Redesigning a minibinder against a DinB family protein

A single phenylalanine, set in a helix of the target and surrounded by side chains from two binder helices, is the landmark of this site. The target is a DinB family protein from Bacillaceae, possibly one domain of it, and the binder is a 78-residue miniprotein. Every structure here is a model, and every effect on binding comes from a computed interface score rather than an experiment.

Target sequence: MTAQNQLVSHFLSHRNVTIELAEKISREHYDYKPAETSMSAQELVKHIVYSFLMFANVINDGNGSAIQNKPKEEAETDLVKLAEACTEKTTNILSQLTEEQLNREIDLTASFGRKITGAALLQLAMEHEIHHKGNLFVYVREMGHTELPFYQQKS

Starting binder: MKKKKITFFELEIFFMFYFEAQRDGDEEITAKILKEILTSQYGSDNIDEVLEGINLSTLYELYGKSEVEEFLSAFANR

The predicted pose of the binder on its target:
């Protein structure tokens, strides 16, 4: 298994759980917030999938321009189909990343005050999704779903 | 000149990079650079003005109030 295949497999092991949780969100609950300070359920799912795509673009490009030129929101209103479309875009990027792109230092000093390797930024992207996915479990449980998956798929 | 507004995602990146720098012992130099970015890109050396329109309560919920306040105070030269 190539490094790209292992990277994609690891990403999907978490993302597929995010999508499985999104599948439990009926349209009546898209605007549900567990607290007034929370994102809505659909905002949180969109935040997870758009944020990772932006991280993936930065890693691929070797600069921060993707954050300033954010992807247009998907026109799709079905949350699962939207998340799947974003996931396909992210997977296409990750599958093409080279070891050189992962090992190179990306100079984000002018935009975000630090230099960071592609691999370190990828780890931050994974941590960001895992953190938000942990919150998404609570949303889905509050909607009444008690049989929930493990936080990471095994295969 | 129109003030540029920071997005929630950009603020999350600033937050994550500040605490990554803290783990490396570089938080003071990183905060200085971030303050320069706020002034040059967002037209203000006042973090509260840059954050106008951001719901900070969402950031507190996701990342903890004390950690967010520590991050914000790194830009406050008072």
């Amino acid at each position: 298994m190539t490094a790209q295949n292992q990277l994609v497999s690891h990403f999907l092991s978490h993302r597929n759980v995010t999508i499985e949780l999104a599948e439990k969100i009926s349209r009546e609950h898209y605007d549900y917030k567990p607290a007034e300070t929370s994102m809505s359920a659909q905002e949180l799912v969109k935040h997870i999938v758009y944020s990772f795509l932006m991280f993936a673009n930065v890693i691929n490009d070797g600069n921060g321009s993707a954050i300033q030129n954010k992807p247009k929101e998907e026109a799709e209103t079905d949350l699962v189909k939207l998340a799947e479309a974003c996931t396909e875009k992210t997977t296409n990027i990750l599958s093409q990343l080279t070891e050189e792109q992962l090992n190179r230092e990306i100079d984000l000093t002018a935009s975000f005050g630090r230099k960071i390797t592609g691999a370190a930024l990828l780890q931050l992207a994974m941590e960001h999704e895992i953190h938000h996915k942990g919150n998404l479990f609570v949303y889905v449980r509050e909607m009444g779903h008690t049989e929930l998956p493990f936080y990471q798929q095994k295969s | 000149m129109k003030k540029k507004k920071i997005t929630f995602f950009e603020l999350e990146i600033f937050f994550m990079f500040y605490f990554e720098a803290q783990r490396d012992g570089d938080e003071e130099i990183t905060a200085k650079i971030l303050k320069e970015i706020l002034t040059s890109q967002y037209g203000s050396d006042n973090i509260d003005e840059v954050l106008e329109g951001i719901n900070l309560s969402t950031l507190y919920e996701l990342y903890g109030k004390s950690e967010v306040e520590e991050f914000l105070s790194a830009f406050a030269n008072r």

The phenylalanine is target F112. In the starting model, binder helix 1 runs past it, reaching target R114 on one side and the target histidines H47, H128 and H132 on the other. Helix 2 covers target residues T109 to G113, and helix 3 meets the target loop around T37. Substitutions always refer to the binder, and each variant is made from and compared with the incumbent, the best design so far.

The first variant combines I13V and E61S, and it scores far below the starting design. I13 in helix 1 lies against target F55, I67 and F112, while E61 in helix 3 hydrogen bonds to target T37 and S38. With both shortened, the model cannot place the binder reliably, and the loss cannot be assigned to either substitution.

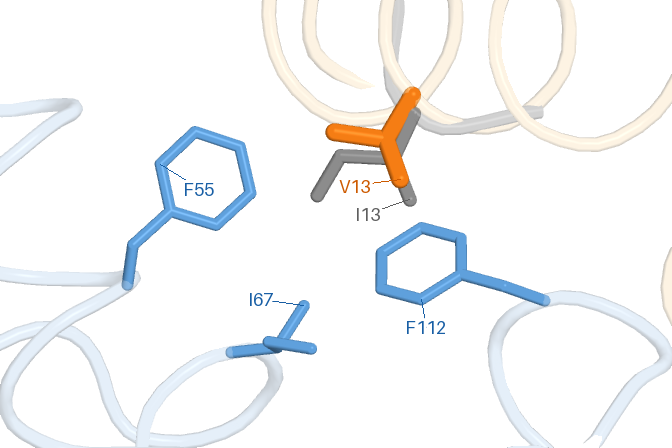
I13V with target F55, I67 and F112; in the close-ups, the old side chain is gray, the new one orange and the target's residues blue. Each close-up shows one of several predicted models, with close polar atoms joined by dashes; a bond that most other predictions lack is treated as absent in the text.

F14G with E20A reduces predicted binding. In helix 1, F14 rests on target F112 and E20 forms a salt bridge with target R114; their replacements only graze those partners. The missing ring, the missing charge or glycine's tendency to loosen a helix could each contribute.

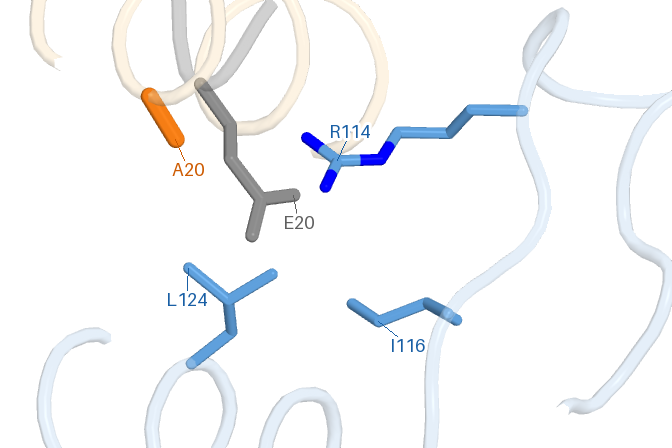
E20A with target R114, I116 and L124.

F8Y is disfavored by the calculation. F8, early in helix 1, touches target M39 and H47, and tyrosine keeps only H47. Neighboring F9 also loses target F55 and I67. New contacts appear elsewhere, so the hydroxyl may shift the binder into a poorer fit.

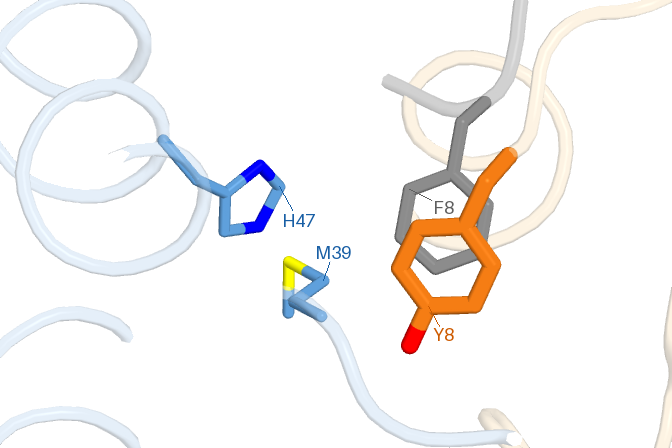
F8Y with target M39 and H47.

At the same position, F8M makes the design far less likely to bind, by the model. No dependable placement emerges to replace the M39 and H47 contacts. Taken with the tyrosine result, this suggests that the spot prefers a flat, nonpolar ring to a flexible chain or a ring with a polar tip.

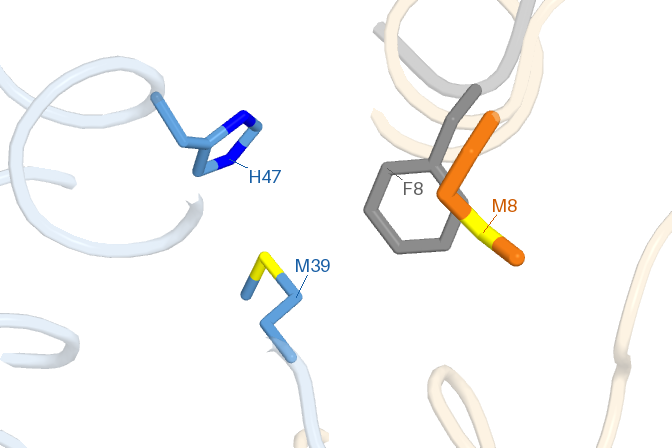
F8M with target M39 and H47.

E10H is inferior by the score. Histidine touches target F112 just as the glutamate in helix 1 does, but binder F9 and I13 both lose target I67. The substitution thus gains no new partner, and it may unsettle its neighbors.

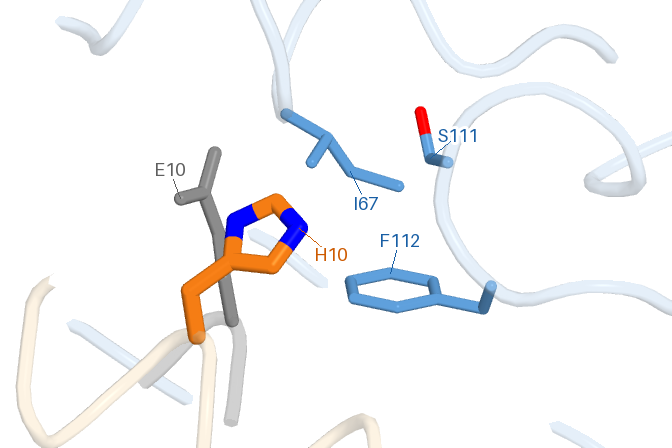
E10H with target I67, S111 and F112.

Predicted binding falls sharply with F17Y. F17 reaches from helix 1 into a largely hydrophobic pocket formed by target L108, F112, R114, I116 and L124. The variant's position is uncertain, but a hydroxyl would plausibly crowd this pocket or be buried without a hydrogen-bond partner.

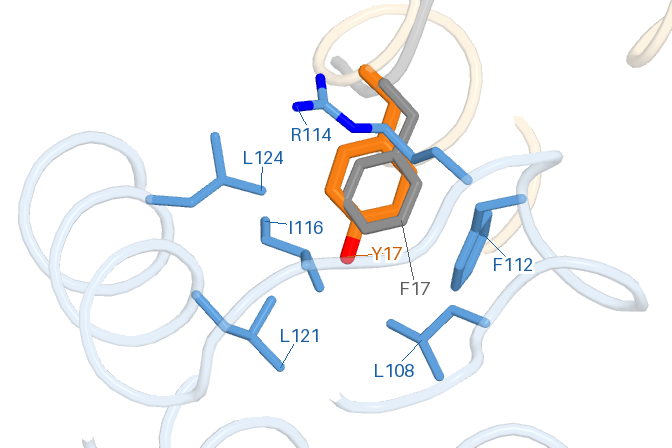
F17Y with target L108, F112, R114, I116, L121 and L124.

E12P scores far below the incumbent. E12 hydrogen bonds to target H47, H128 and H132, and the variant yields no trustworthy complex. Proline cannot make those side-chain bonds and is also likely to distort helix 1, so two explanations overlap.

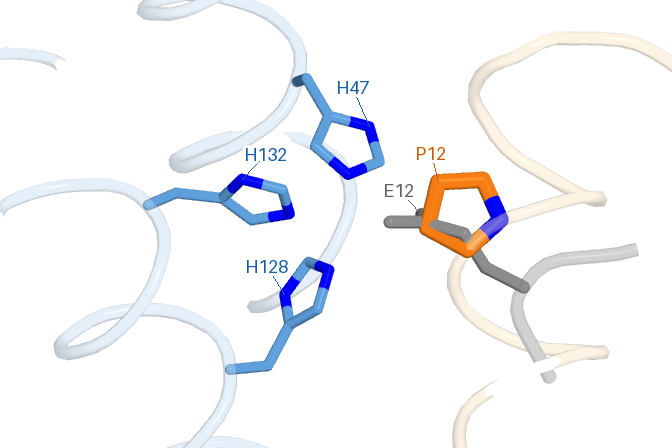
E12P with target H47, H128 and H132.

The pair K4F and A21I is strongly disfavored. K4, in the binder's opening loop, only brushes target Q68, whereas A21 in helix 1 sits against target R114. A branched side chain might crowd that arginine, but with two substitutions and no reliable structure the cause stays open.

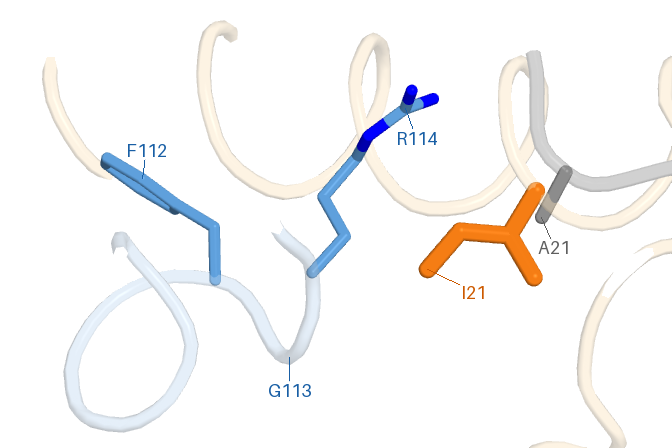
A21I with target F112, G113 and R114.

With Y63D, predicted binding is greatly reduced. Y63, in the loop after helix 3, leans on target H131, and the model cannot settle on a position for the variant. A short, charged aspartate presumably cannot replace the broad surface of the ring.

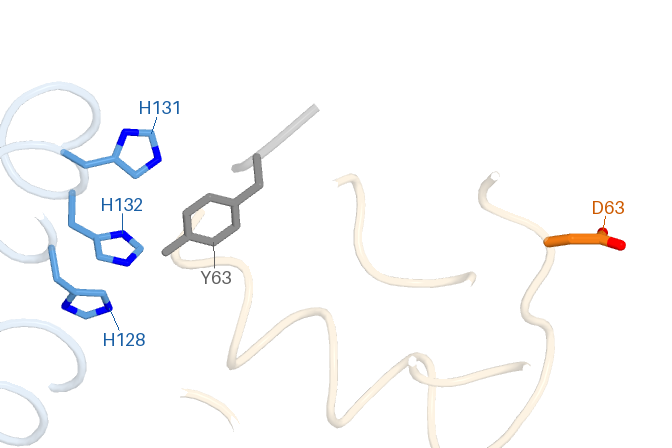
Y63D, with the variant laid onto the earlier design's pose, beside target H128, H131 and H132.

I54K scores above the starting design and becomes the incumbent. The isoleucine, in a loop before helix 3, has no consistent partner on the target. Lysine lies along target E36 and hydrogen bonds to its backbone. A long polar side chain seems to suit this edge of the site, even though binder F8 loses M39, F9 loses I67 and E10 loses F112.

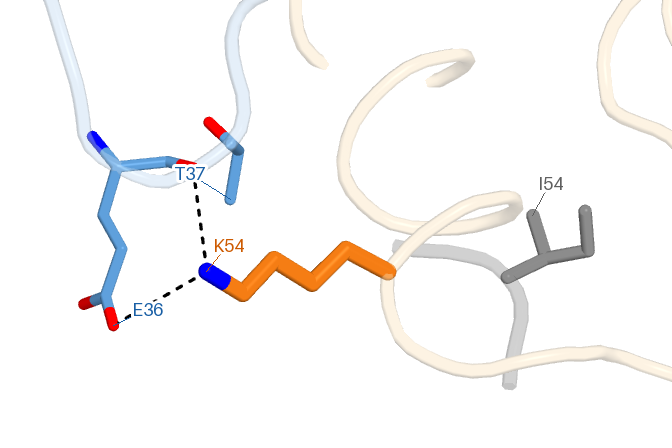
I54K, with the old binder laid onto the new pose, beside target E36 and T37.

L34I leaves predicted binding essentially unchanged and is not kept. L34 in helix 2 presses on target F112, while isoleucine only skims F112 and G113. Binder I37 picks up a contact with F112, which may make up the difference.

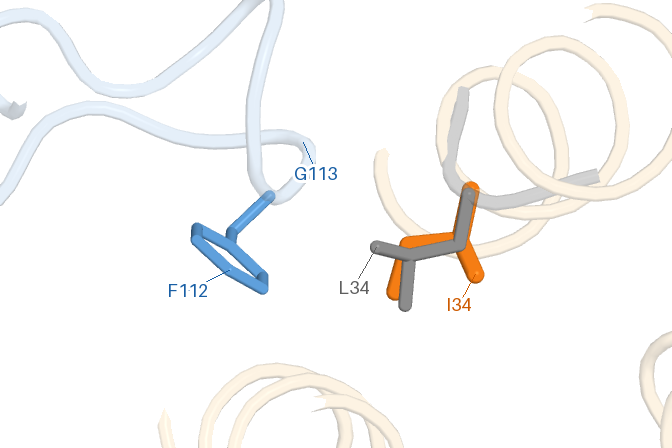
L34I with target F112 and G113.

F17L together with A21D is far inferior by the score. Leucine keeps target F112 and R114 but no longer reaches L108, I116, L121 or L124. D21 turns alanine's simple contact with R114 into a salt bridge, while binder D24 loses its own. The underfilled pocket is a likely cause, and the new salt bridge may merely replace the old, though the two substitutions are not separated.

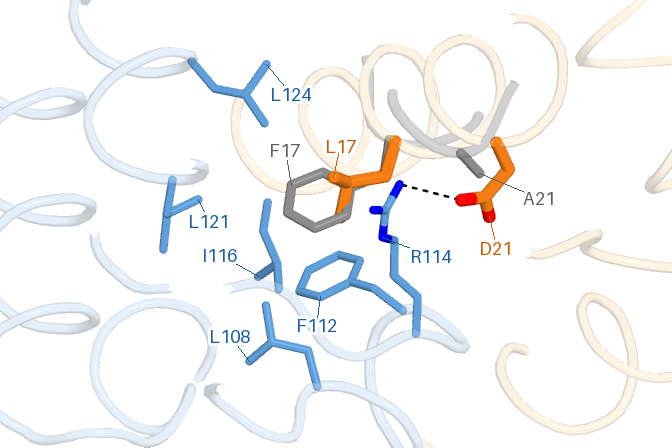
F17L and A21D with target L108, F112, R114, I116, L121 and L124.

The calculation strongly disfavors I37L. I37 in helix 2 rests against target A110 and S111, and leucine keeps both while adding F112. The contacts do not explain this result, and they show that touching more of the target need not improve a prediction.

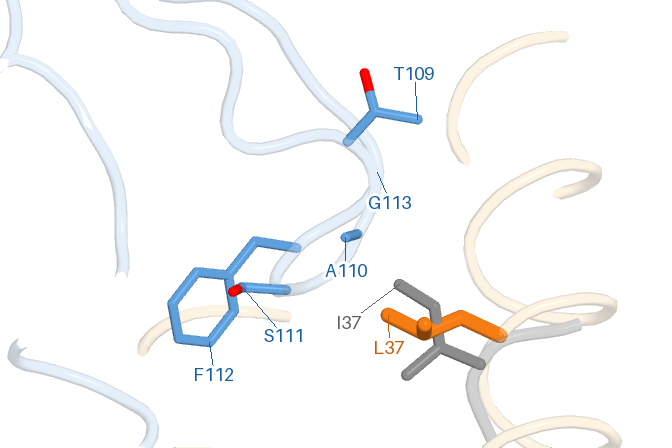
I37L with target T109, A110, S111, F112 and G113.

I37F also scores far below the incumbent. Where isoleucine meets A110 and S111, the model now offers no credible arrangement. These small target residues present a shallow surface, and a bulky ring may hold helix 2 away from it.

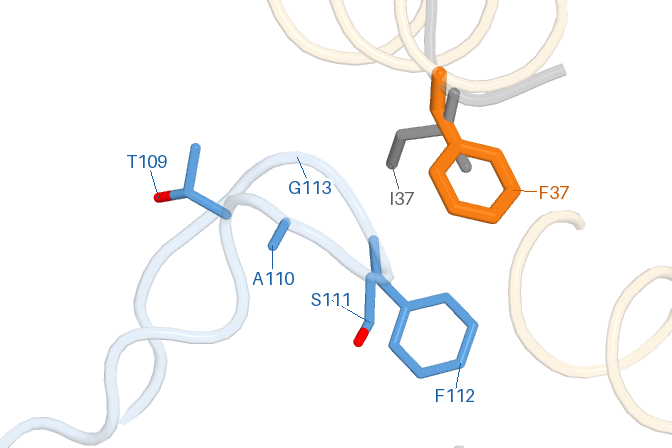
I37F with target T109, A110, S111, F112 and G113.

E12D makes binding much less likely, by the model, and leaves the binder's position unresolved. Aspartate keeps the negative charge but is one carbon shorter than glutamate. Since proline also fares badly here, the simplest inference is that a carboxylate must extend far enough to hydrogen bond with target H47, H128 and H132.

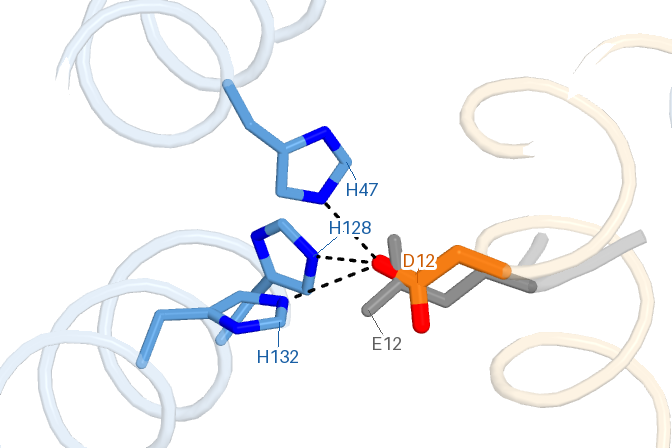
E12D with target H47, H128 and H132.

Predicted binding is improved by I13T, which is carried forward alongside K54. In the incumbent, I13 touches only target F112, whereas threonine touches both F55 and F112. The smaller branched side chain may let helix 1 settle more closely, and no hydrogen bond from its hydroxyl to the target is seen. Valine is similar in size, so this result cautions against blaming I13V for the earlier loss with E61S.

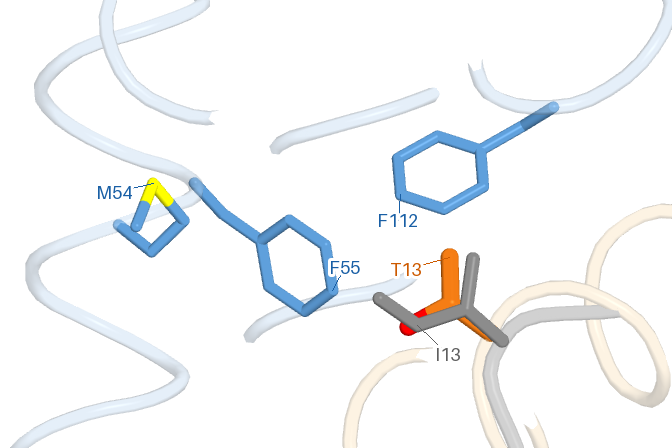
I13T with target M54, F55 and F112.

The combination of E10Y and I37V scores far below the new incumbent. By this stage E10 forms a salt bridge with target K70, and I37 still lies against A110 and S111. Tyrosine removes the charge and valine trims the side chain, but the variant cannot be placed with confidence, and this result alone does not show which matters.

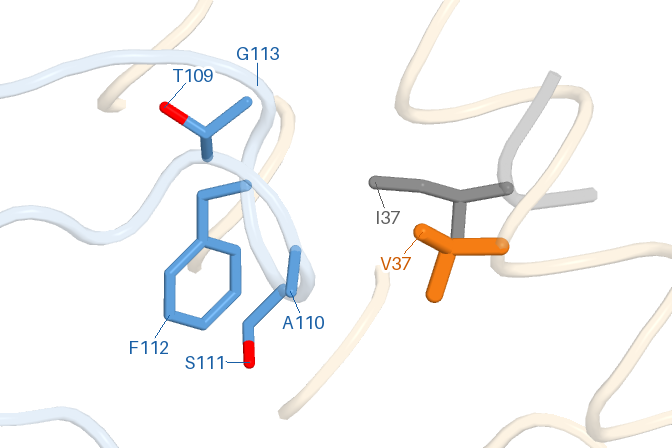
I37V with target T109, A110, S111, F112 and G113.

E10I with Q41K is superior by the score, and both substitutions join the incumbent. I10 gives up the salt bridge with target K70 and rests on F112. In helix 2, position 41 trades a glancing contact with target A110 for one with Q68, and the K54 hydrogen bond to the E36 backbone, which had lapsed, returns. More nonpolar cover for F112 is a plausible reason, but neither substitution is tested alone.

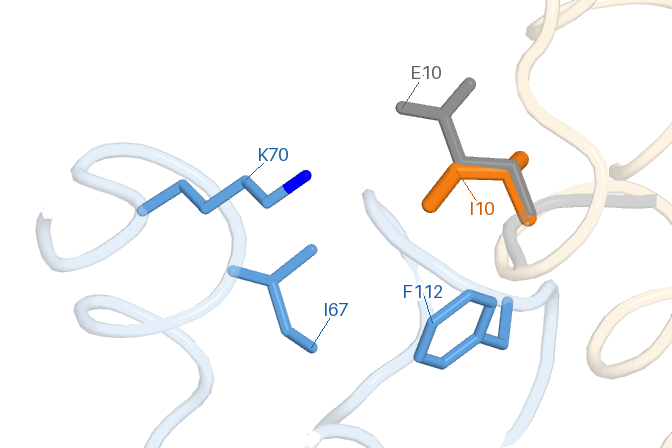
E10I with target I67, K70 and F112.

On its own, I37V greatly reduces predicted binding. Valine keeps target A110 but loses S111, and the distant K54 hydrogen bond disappears. This substitution could therefore account for the earlier loss with E10Y. As leucine, phenylalanine and valine all fare badly, position 37 appears to need isoleucine's particular length and branching.

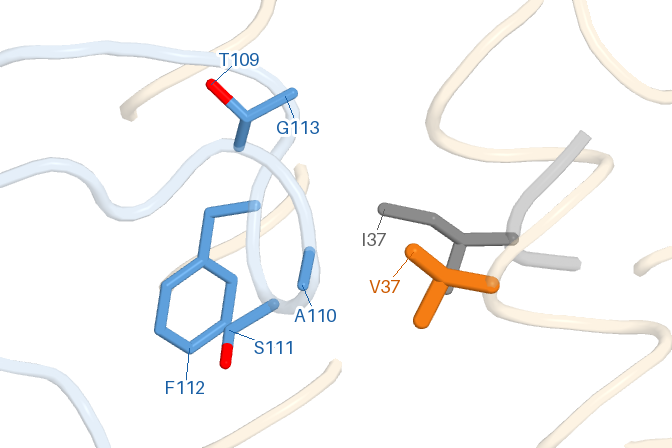
I37V with target T109, A110, S111, F112 and G113.

The best design carries E10I, I13T, Q41K and I54K. It scores far above the start, and its interface is modelled with confidence.

Final binder: MKKKKITFFILETFFMFYFEAQRDGDEEITAKILKEILTSKYGSDNIDEVLEGKNLSTLYELYGKSEVEEFLSAFANR

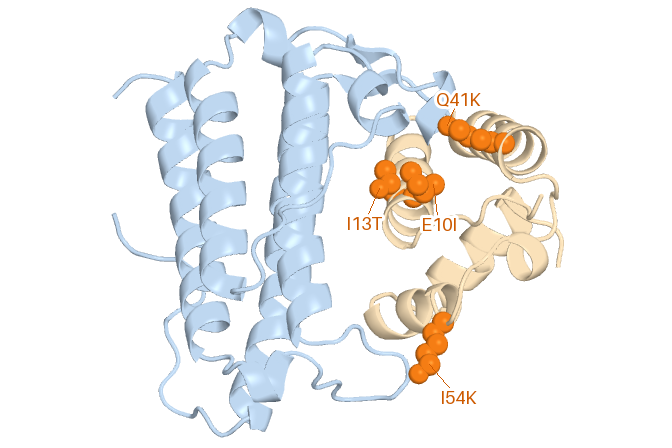
The whole final complex, with the target in pale blue, the binder in pale orange and the side chains that differ from the start as orange spheres.

The predictions favor a binder that surrounds target F112 with mostly nonpolar side chains: I10, the smaller T13, F14, F17 and leucine or isoleucine at 34. They favor phenylalanine at 17 for the hydrophobic pocket and at 8 against target H47, a full-length glutamate at 12 for the histidine cluster, and isoleucine at 37 over target A110 and S111. At the edges, lysine at 54 suits the target's E36 backbone despite the like charge of nearby target K33, and tyrosine at 63 suits target H131. The final model also pairs binder D24 and D26 with target R114 and binder E61 with target T37 and S38, though none of these is tested singly.

The calculations argue against adding hydroxyls to the rings at 8 and 17, replacing the rings at 8 and 63 with methionine and aspartate respectively, putting histidine at 10, shortening or removing the acid at 12, and reshaping the side chain at 37. At the closely fitted positions, even chemically conservative substitutions carry large predicted costs.